# Design review: a minibinder for an OmpA family protein

The target was an OmpA family protein from Bacteroidota.

Target sequence: MKKIPKKSPASVSEPVAISEPVILKNVFFDTASSELRPESFSELEKLKNFLNENPGLVIRIQGHTDNVGEDLYNKDLSLARAKAVYQFLIDKGISLQRLSFEGFGEIQPIDSNDTEQGRQNNRRTEFVVLSSKPE

Starting binder: GLRTVRVRFFDPDADPAAGDPGNYEVTFRLPRGGPITDEVARIVAAAYFFQLLQDGYSPAAARRVRRRLFAALRRRQ

All structures and effects on binding described here were computed by a structure prediction model, not measured.

## The binder's first helix and its surroundings

Candidate 1 carried p.Leu52Trp, and the predicted effect on affinity was detrimental. Binder Leu52, in the first helix, had made no stable contact with the target, yet with tryptophan the model could not place the binder reliably. The bulky ring may have disturbed the binder's own packing.

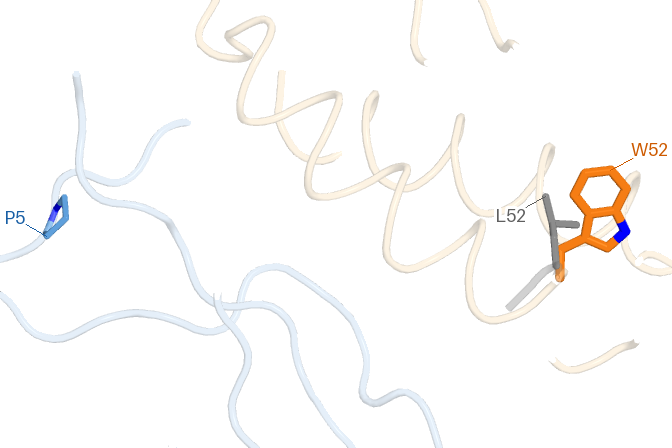
The p.Leu52Trp change near target Pro5, with the old side chain in gray, the new one in orange and the target in blue. Only one of the repeated predictions is pictured each time, with dashes for its possible hydrogen bonds; a bond that most other predictions lack is treated as absent in the text.

For modelled binding, candidate 2, p.Pro21Phe + p.Tyr24Gln + p.Ile43Gln + p.Asp55Trp, was detrimental. No dependable pose emerged. In the binder's first helix, Ile43 had packed against target Ile18, Val129, Ser131 and Ser132, while Asp55 had formed a salt bridge with target Lys25. Losing the hydrocarbon or the charge could have mattered, as could the two changes outside the interface.

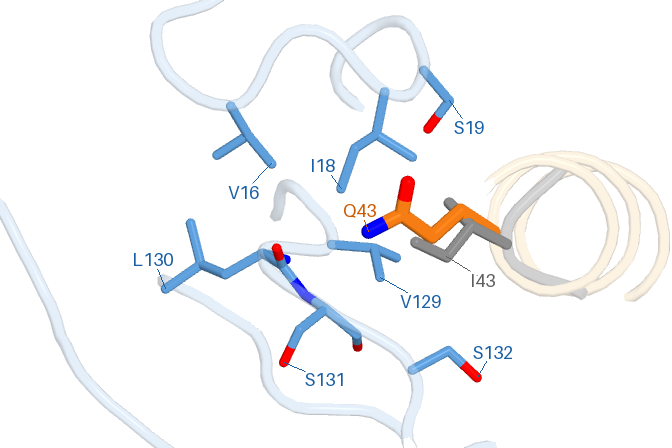
The p.Ile43Gln change, overlaid on the earlier pose, near target Ile18, Val129, Ser131 and Ser132.

Per the model, binding after p.Pro21Gln + p.Arg29Met + p.Arg42Met + p.Tyr48Trp (candidate 3) moved downward relative to the starting design. Binder Arg29 had only grazed target Ala17 and Ile18, and binder Arg42 had grazed target Ser132 and Pro134. The other two positions had no lasting contacts, so the interface offered little explanation for the uncertain pose that resulted.

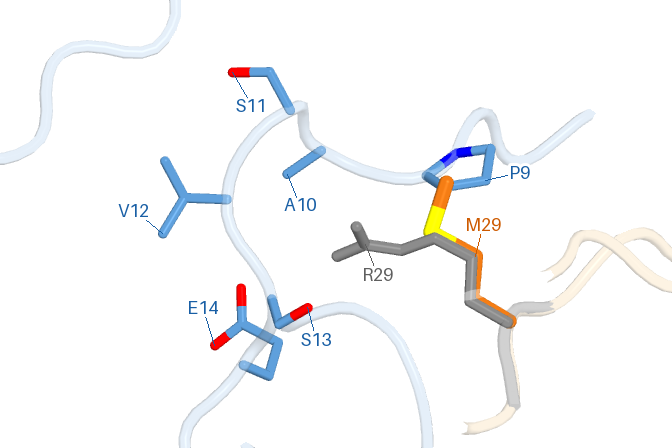
The p.Arg29Met change, overlaid on the earlier pose, beside target Pro9 to Glu14.

Once p.Glu25Phe + p.Arg42Ala + p.Ala46Gly + p.Arg63Lys was in the sequence (candidate 4), expected affinity was lower. Again the binder had no reliable placement. Its Ala46 had rested against target Phe50 and Leu57. Glycine removes that methyl group and tends to loosen a helix, making it one plausible cause among the four changes.

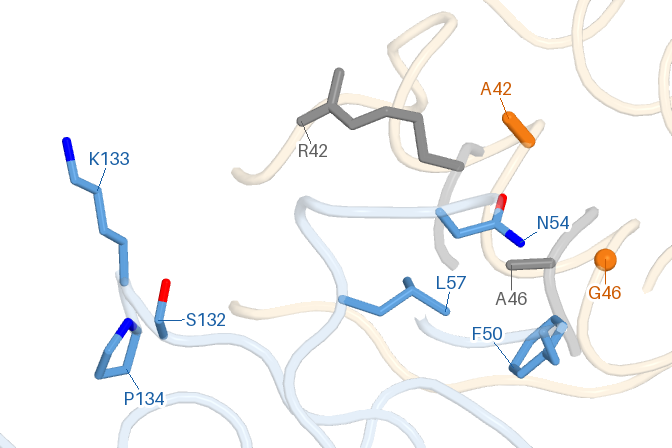
The p.Ala46Gly and p.Arg42Ala changes near target Phe50, Leu57, Ser132 and Pro134.

Candidate 5 carried p.Arg63Lys alone, and its predicted affinity was maintained. This position in the binder's second helix kept its positive charge and had no regular target contact with either residue. Candidate 4's decline therefore probably involved its other changes.

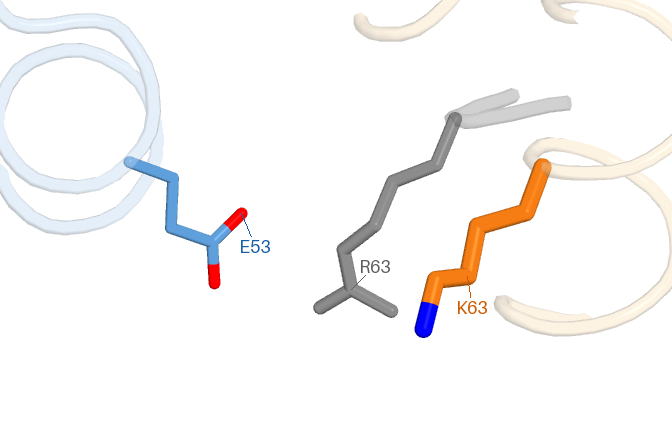
The p.Arg63Lys change near target Glu53.

## The patch around target Leu57 and Val129

Candidate 6 combined p.Ile43Leu + p.Tyr48Phe + p.Tyr57Leu + p.Arg63Asn, with no effect on affinity expected. In a shifted pose, binder Leu43 kept target Ile18 and Val129 but exchanged Ser131 and Ser132 for target Leu57. The other changed positions stayed off the interface. A similarly sized hydrocarbon apparently suited this largely nonpolar patch.

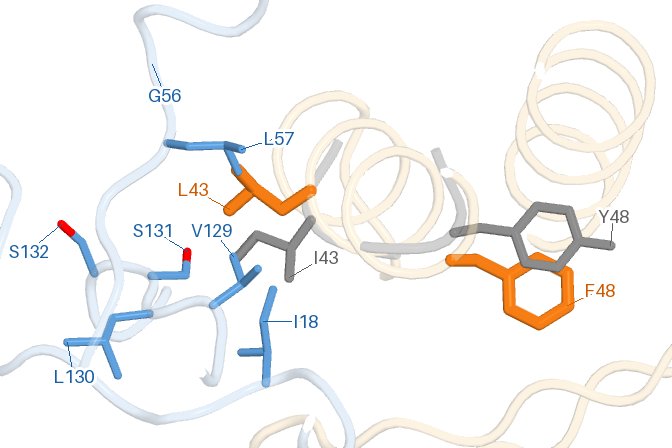
The p.Ile43Leu and p.Tyr48Phe changes, with target Ile18, Leu57 and Val129.

For predicted binding, p.Ala46Glu (candidate 7) was neutral. The pose shifted, and binder residue 46 stayed against target Phe50 while trading Leu57 for Asn54. The position may lie near enough to the interface edge for a carboxylate to remain in water. The starting design was still the best design so far.

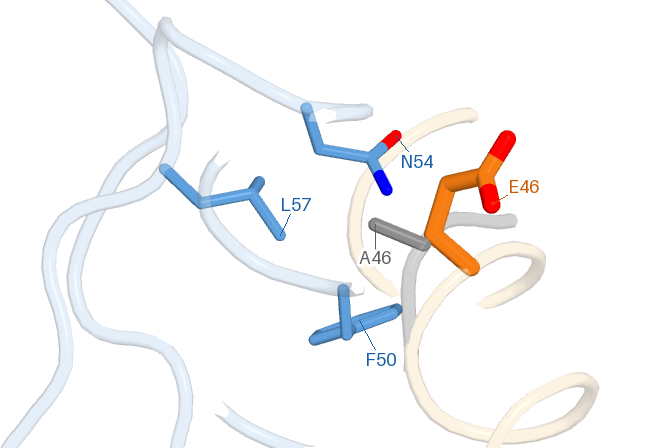
The p.Ala46Glu change beside target Phe50, Asn54 and Leu57.

## Binder packing and the faces of the first helix

Per the model, binding after p.Val40Ala (candidate 8) moved upward. Neither residue at this first-helix position touched the target consistently, but the pose changed. Binder Arg42 now packed against target Ser132, binder Ala46 reached target Asn54, and binder Arg66 hydrogen-bonded to the backbone of target Glu53. Alanine is smaller and favors helices more than valine, so it may have helped the helix settle. The change was carried forward.

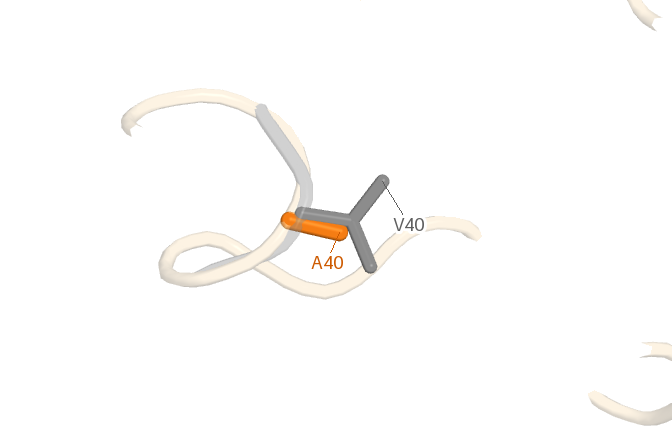
The p.Val40Ala change, with the earlier binder overlaid on the new pose and no target residue close enough to draw.

Once p.Val26Ala + p.Phe28Leu + p.Phe49His + p.Asp55Gly was added (candidate 9), predicted affinity was much higher. Binder positions 26 and 28, in the second strand, had no persistent target contacts before or after. Binder His49 kept the phenylalanine's contact with target Phe50 but lost that with Glu53. Binder Gly55 gave up the salt bridge to target Lys25 and only brushed Lys2.

As the pose moved, binder Gln51 gained packing on target Val22. Binder Glu39 and Arg42 each lost a contact with target Ser132, and binder Ala46 left target Phe50. Smaller side chains may have let the binder seat differently, but no single change could be credited. All four were kept in the new best design so far.

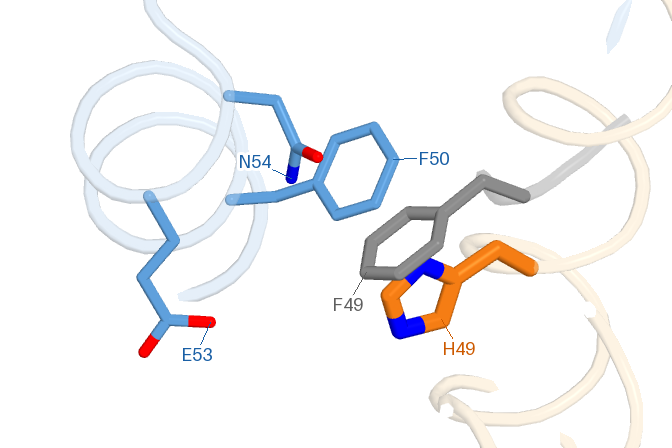
The p.Phe49His change beside target Phe50, Glu53 and Asn54.

## Target Ile18, Val22 and the Val129 strand

Candidate 10 carried p.Ile43Asn, and its modelled affinity decreased. Binder Asn43 kept target Val129 and Ser131 and added hydrogen bonds to Leu130 and Ser132, but lost Ile18. In the altered pose, binder Glu39 and Arg42 lost their bonds to the target's Ser132 backbone, and binder Ala46 left target Leu57. The new polar contacts apparently did not make up for the packing and bonds they displaced.

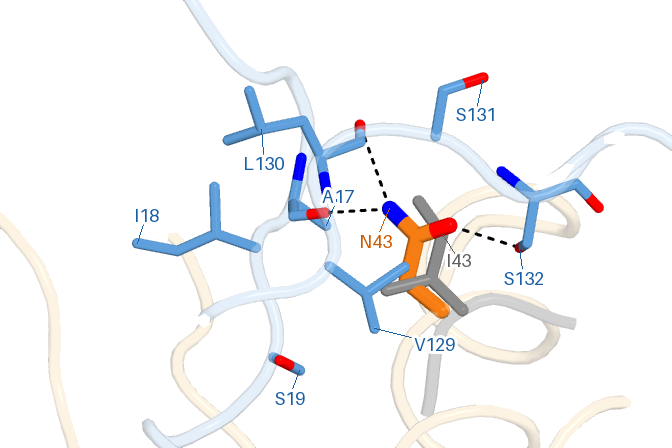
The p.Ile43Asn change among target Ile18, Val129, Leu130 and Ser132.

The predicted effect of p.Thr27Glu + p.Glu39Asp + p.Ala40Leu + p.Ala47Ile (candidate 11) on affinity was detrimental. Binder Ala47 had lightly touched target Ser19, Val22 and Val129, whereas isoleucine packed on Val16 and Val129. Binder Glu27 gained a backbone hydrogen bond with target Val16, and Leu40 kept the contact with target Ile18 that Ala40 had by then acquired.

However, the shorter binder Asp39 no longer bonded to the target's Ser132 backbone. The shifted pose also cost binder Arg42 its bond there and binder Gln51 its packing on target Val22. These losses may have outweighed the gains.

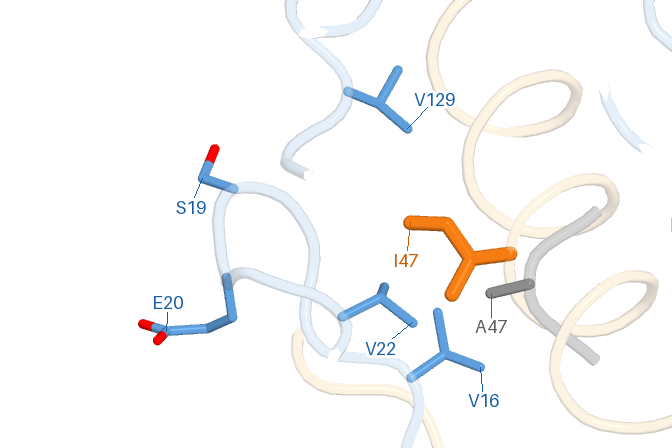
The p.Ala47Ile change near target Val16, Ser19, Val22 and Val129.

For computed binding, p.Arg29Tyr + p.Ile43Gln + p.Ala46Phe + p.Tyr57Trp (candidate 12) was detrimental. Binder Phe46 spread across target Phe50, Asn54, Leu57 and Ser132, and binder Trp57 reached target Lys6 to Ser8. The repositioned second helix formed salt bridges with target Glu135. Meanwhile, binder Tyr29 lost target Glu20, and Gln43 lost target Ile18 and Ser131. Binder Glu39 and Arg42 lost their Ser132 backbone bonds, and Gln51 left target Val22. New peripheral contacts seemed a poor substitute for the established ones.

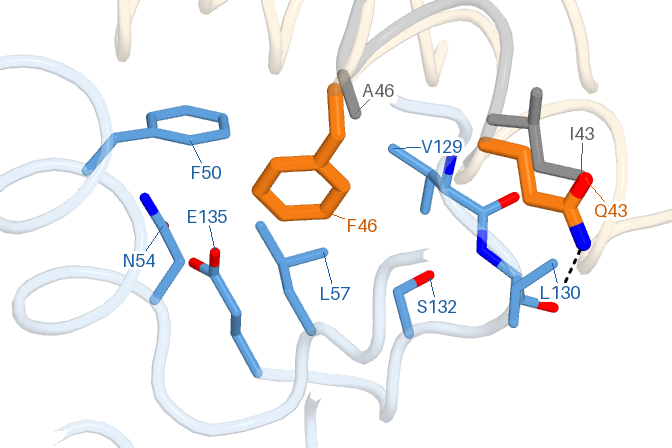
The p.Ile43Gln and p.Ala46Phe changes near target Phe50, Leu57 and Val129, with the earlier binder overlaid on the new pose.

Per the model, binding after p.Ala47Glu (candidate 13) moved downward from the best design so far. The glutamate hydrogen-bonded to target Ser19 and packed on Ser19 and Val22. The pose shifted, restoring the Ser132 and Phe50 contacts given up in candidate 9 while separating binder Gln51 from target Val22. A larger, charged residue may have fitted poorly in this partly nonpolar space.

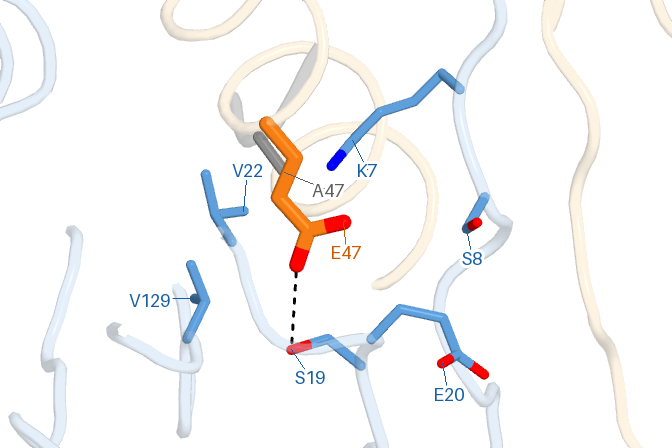
The p.Ala47Glu change beside target Ser19, Val22 and Val129.

Once p.Ala18Ser + p.Ala47Thr + p.Tyr48Leu + p.Tyr57Arg was in the sequence (candidate 14), expected affinity was lower. Binder Thr47 and Leu48 met target Val16 and Val12, respectively, while the two loop changes made no stable contacts. The shift resembled that in candidate 13, including the loss of binder Gln51's contact with target Val22. This hinted that position 47 needed to stay small, though threonine was not tested alone.

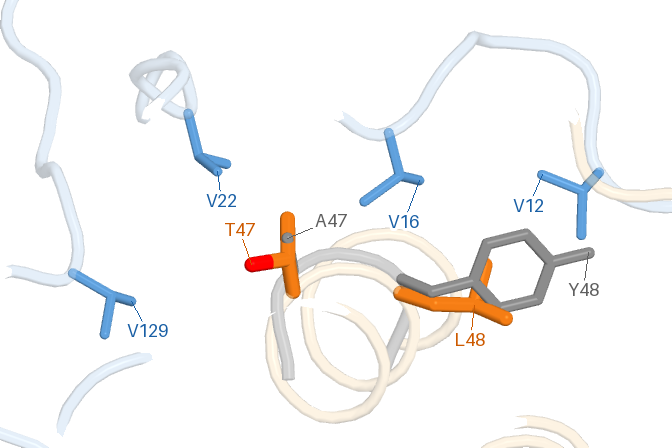
The p.Ala47Thr and p.Tyr48Leu changes near target Val12 and Val16, with the earlier binder overlaid on the new pose.

## A binder loop and the contacts at target Ser132 and Phe50

Candidate 15 carried p.Pro16Glu, and its predicted affinity was maintained. The pose moved, but neither residue in this binder loop engaged the target, consistent with a tolerant position. The change was not kept.

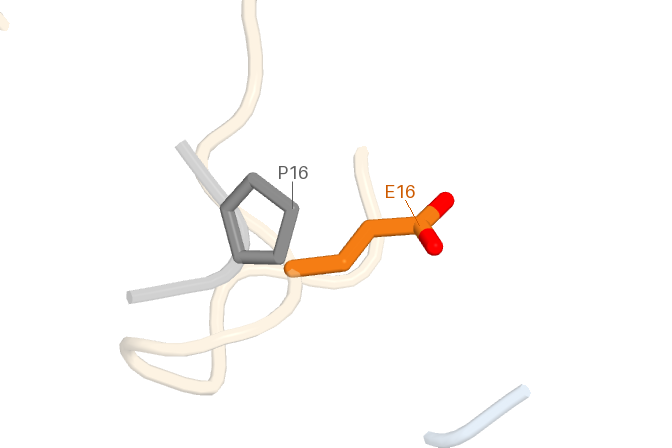
The p.Pro16Glu change, with the earlier binder overlaid on the new pose and no target residue within drawing range.

The modelled effect of p.Arg29Lys + p.Ala46Pro + p.Ala47Pro + p.Gln51Asn (candidate 16) on affinity was detrimental. Binder Lys29 still lay against target Glu20, and the prolines packed on target residues including Phe50, Leu57, Val22 and Val129. But the shorter binder Asn51 only skimmed target Val22, and binder Glu39 lost its Ser132 bond as the pose shifted. Prolines cannot donate backbone hydrogen bonds, so the adjacent pair may have distorted the helix.

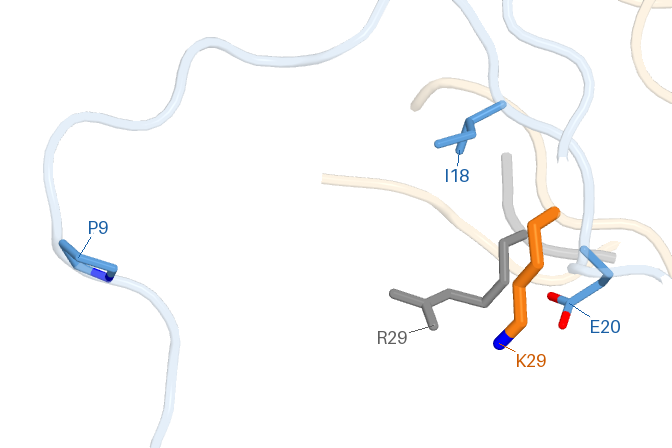
The p.Arg29Lys change near target Pro9, Ile18 and Glu20.

For predicted binding, p.Arg42Ala + p.Gln51Thr + p.Leu53Ala + p.Arg66Trp (candidate 17) was strongly detrimental. The model found no trustworthy pose. Binder Arg42 had bonded to the target's Ser132 backbone and packed on Pro134, and binder Arg66 had bonded to target Asn54. Binder Gln51 had packed on target Val22, while Leu53 had grazed target Lys46 and Phe50. Disturbing several separate supports together probably explained the large drop.

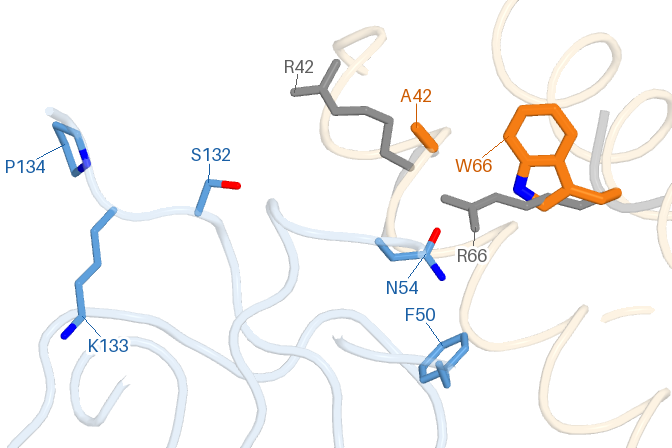
The p.Arg42Ala and p.Arg66Trp changes near target Asn54, Ser132 and Pro134.

Per the model, binding after p.Glu39Lys (candidate 18) moved downward. Binder Glu39 had hydrogen-bonded to the backbone of target Ser132, whereas lysine made no lasting contact, and the pose otherwise held. A carboxylate can accept a bond from a backbone NH and lysine's ammonium group cannot, which offered a likely explanation.

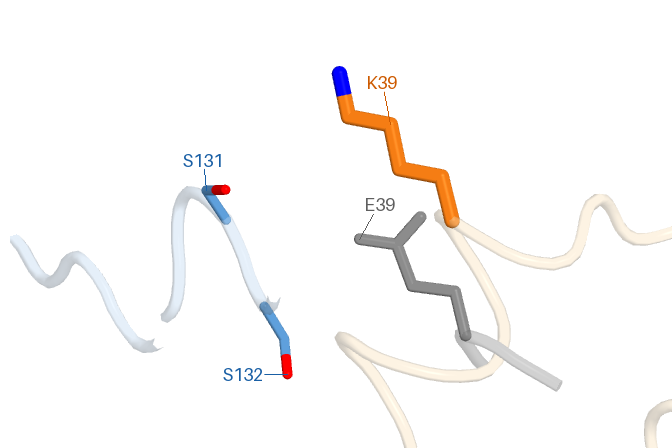
The p.Glu39Lys change beside target Ser131 and Ser132.

Once p.Glu39Ala + p.Ile43Val + p.Phe50Ala + p.Leu53His was in the sequence (candidate 19), expected affinity was much lower. The binder could no longer be placed with confidence. Its Phe50 had sat among target Val22, Leu24, Lys46, Leu47, Phe50 and Phe127, a mostly hydrophobic pocket that alanine could hardly fill. That was a likely major cause, although the Ser132 bond was also removed and binder residue 43 shortened.

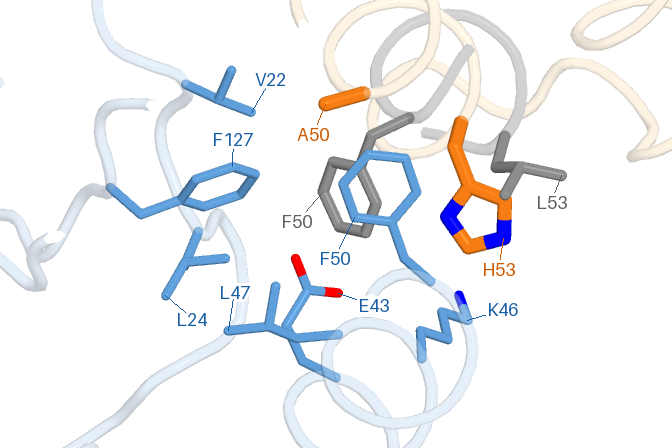
The p.Phe50Ala and p.Leu53His changes at the pocket lined by target Val22, Leu24, Leu47, Phe50 and Phe127.

## The interface as a whole

Candidate 9 was the best design overall, carrying p.Val26Ala + p.Phe28Leu + p.Val40Ala + p.Phe49His + p.Asp55Gly. Its interface was modelled with confidence, and its predicted binding was far better than the starting design's.

Final binder: GLRTVRVRFFDPDADPAAGDPGNYEATLRLPRGGPITDEAARIVAAAYHFQLLQGGYSPAAARRVRRRLFAALRRRQ

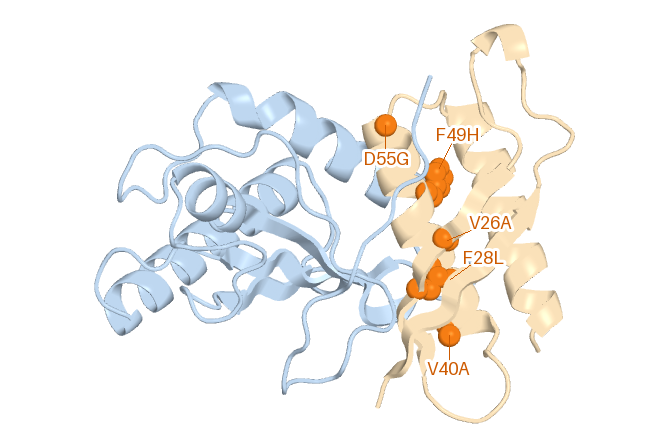
The final complex, with the target in pale blue, the binder in pale orange and the side chains that differ from the start as orange spheres.

The predictions favored an interface carried mainly by the binder's first helix. Its Phe50 filled the target's hydrophobic pocket, suggesting a need for a large nonpolar ring, though it was never changed alone. Position 43 favored an aliphatic side chain against target Ile18 and Val129. Small residues suited positions 40 and 47, and Gln51 provided the reach to target Val22.

Polar contacts bordered this core. The favored design held the target's Ser132 backbone with Glu39 and Arg42, and target Asn54 with Arg66. Binder Gln54, never varied, bonded to target Glu43 and the Ile23 backbone. The starting salt bridge to target Lys25 appeared dispensable.

The predictions argued against an amide at binder position 43, lysine at 39, glutamate at 47 and tryptophan at 52. With less certainty, they also disfavored other enlargements at 47 and prolines within the helix. Extra contacts did not improve predicted binding when they came at the expense of the packing on target Val22 or the bonds to the Ser132 backbone.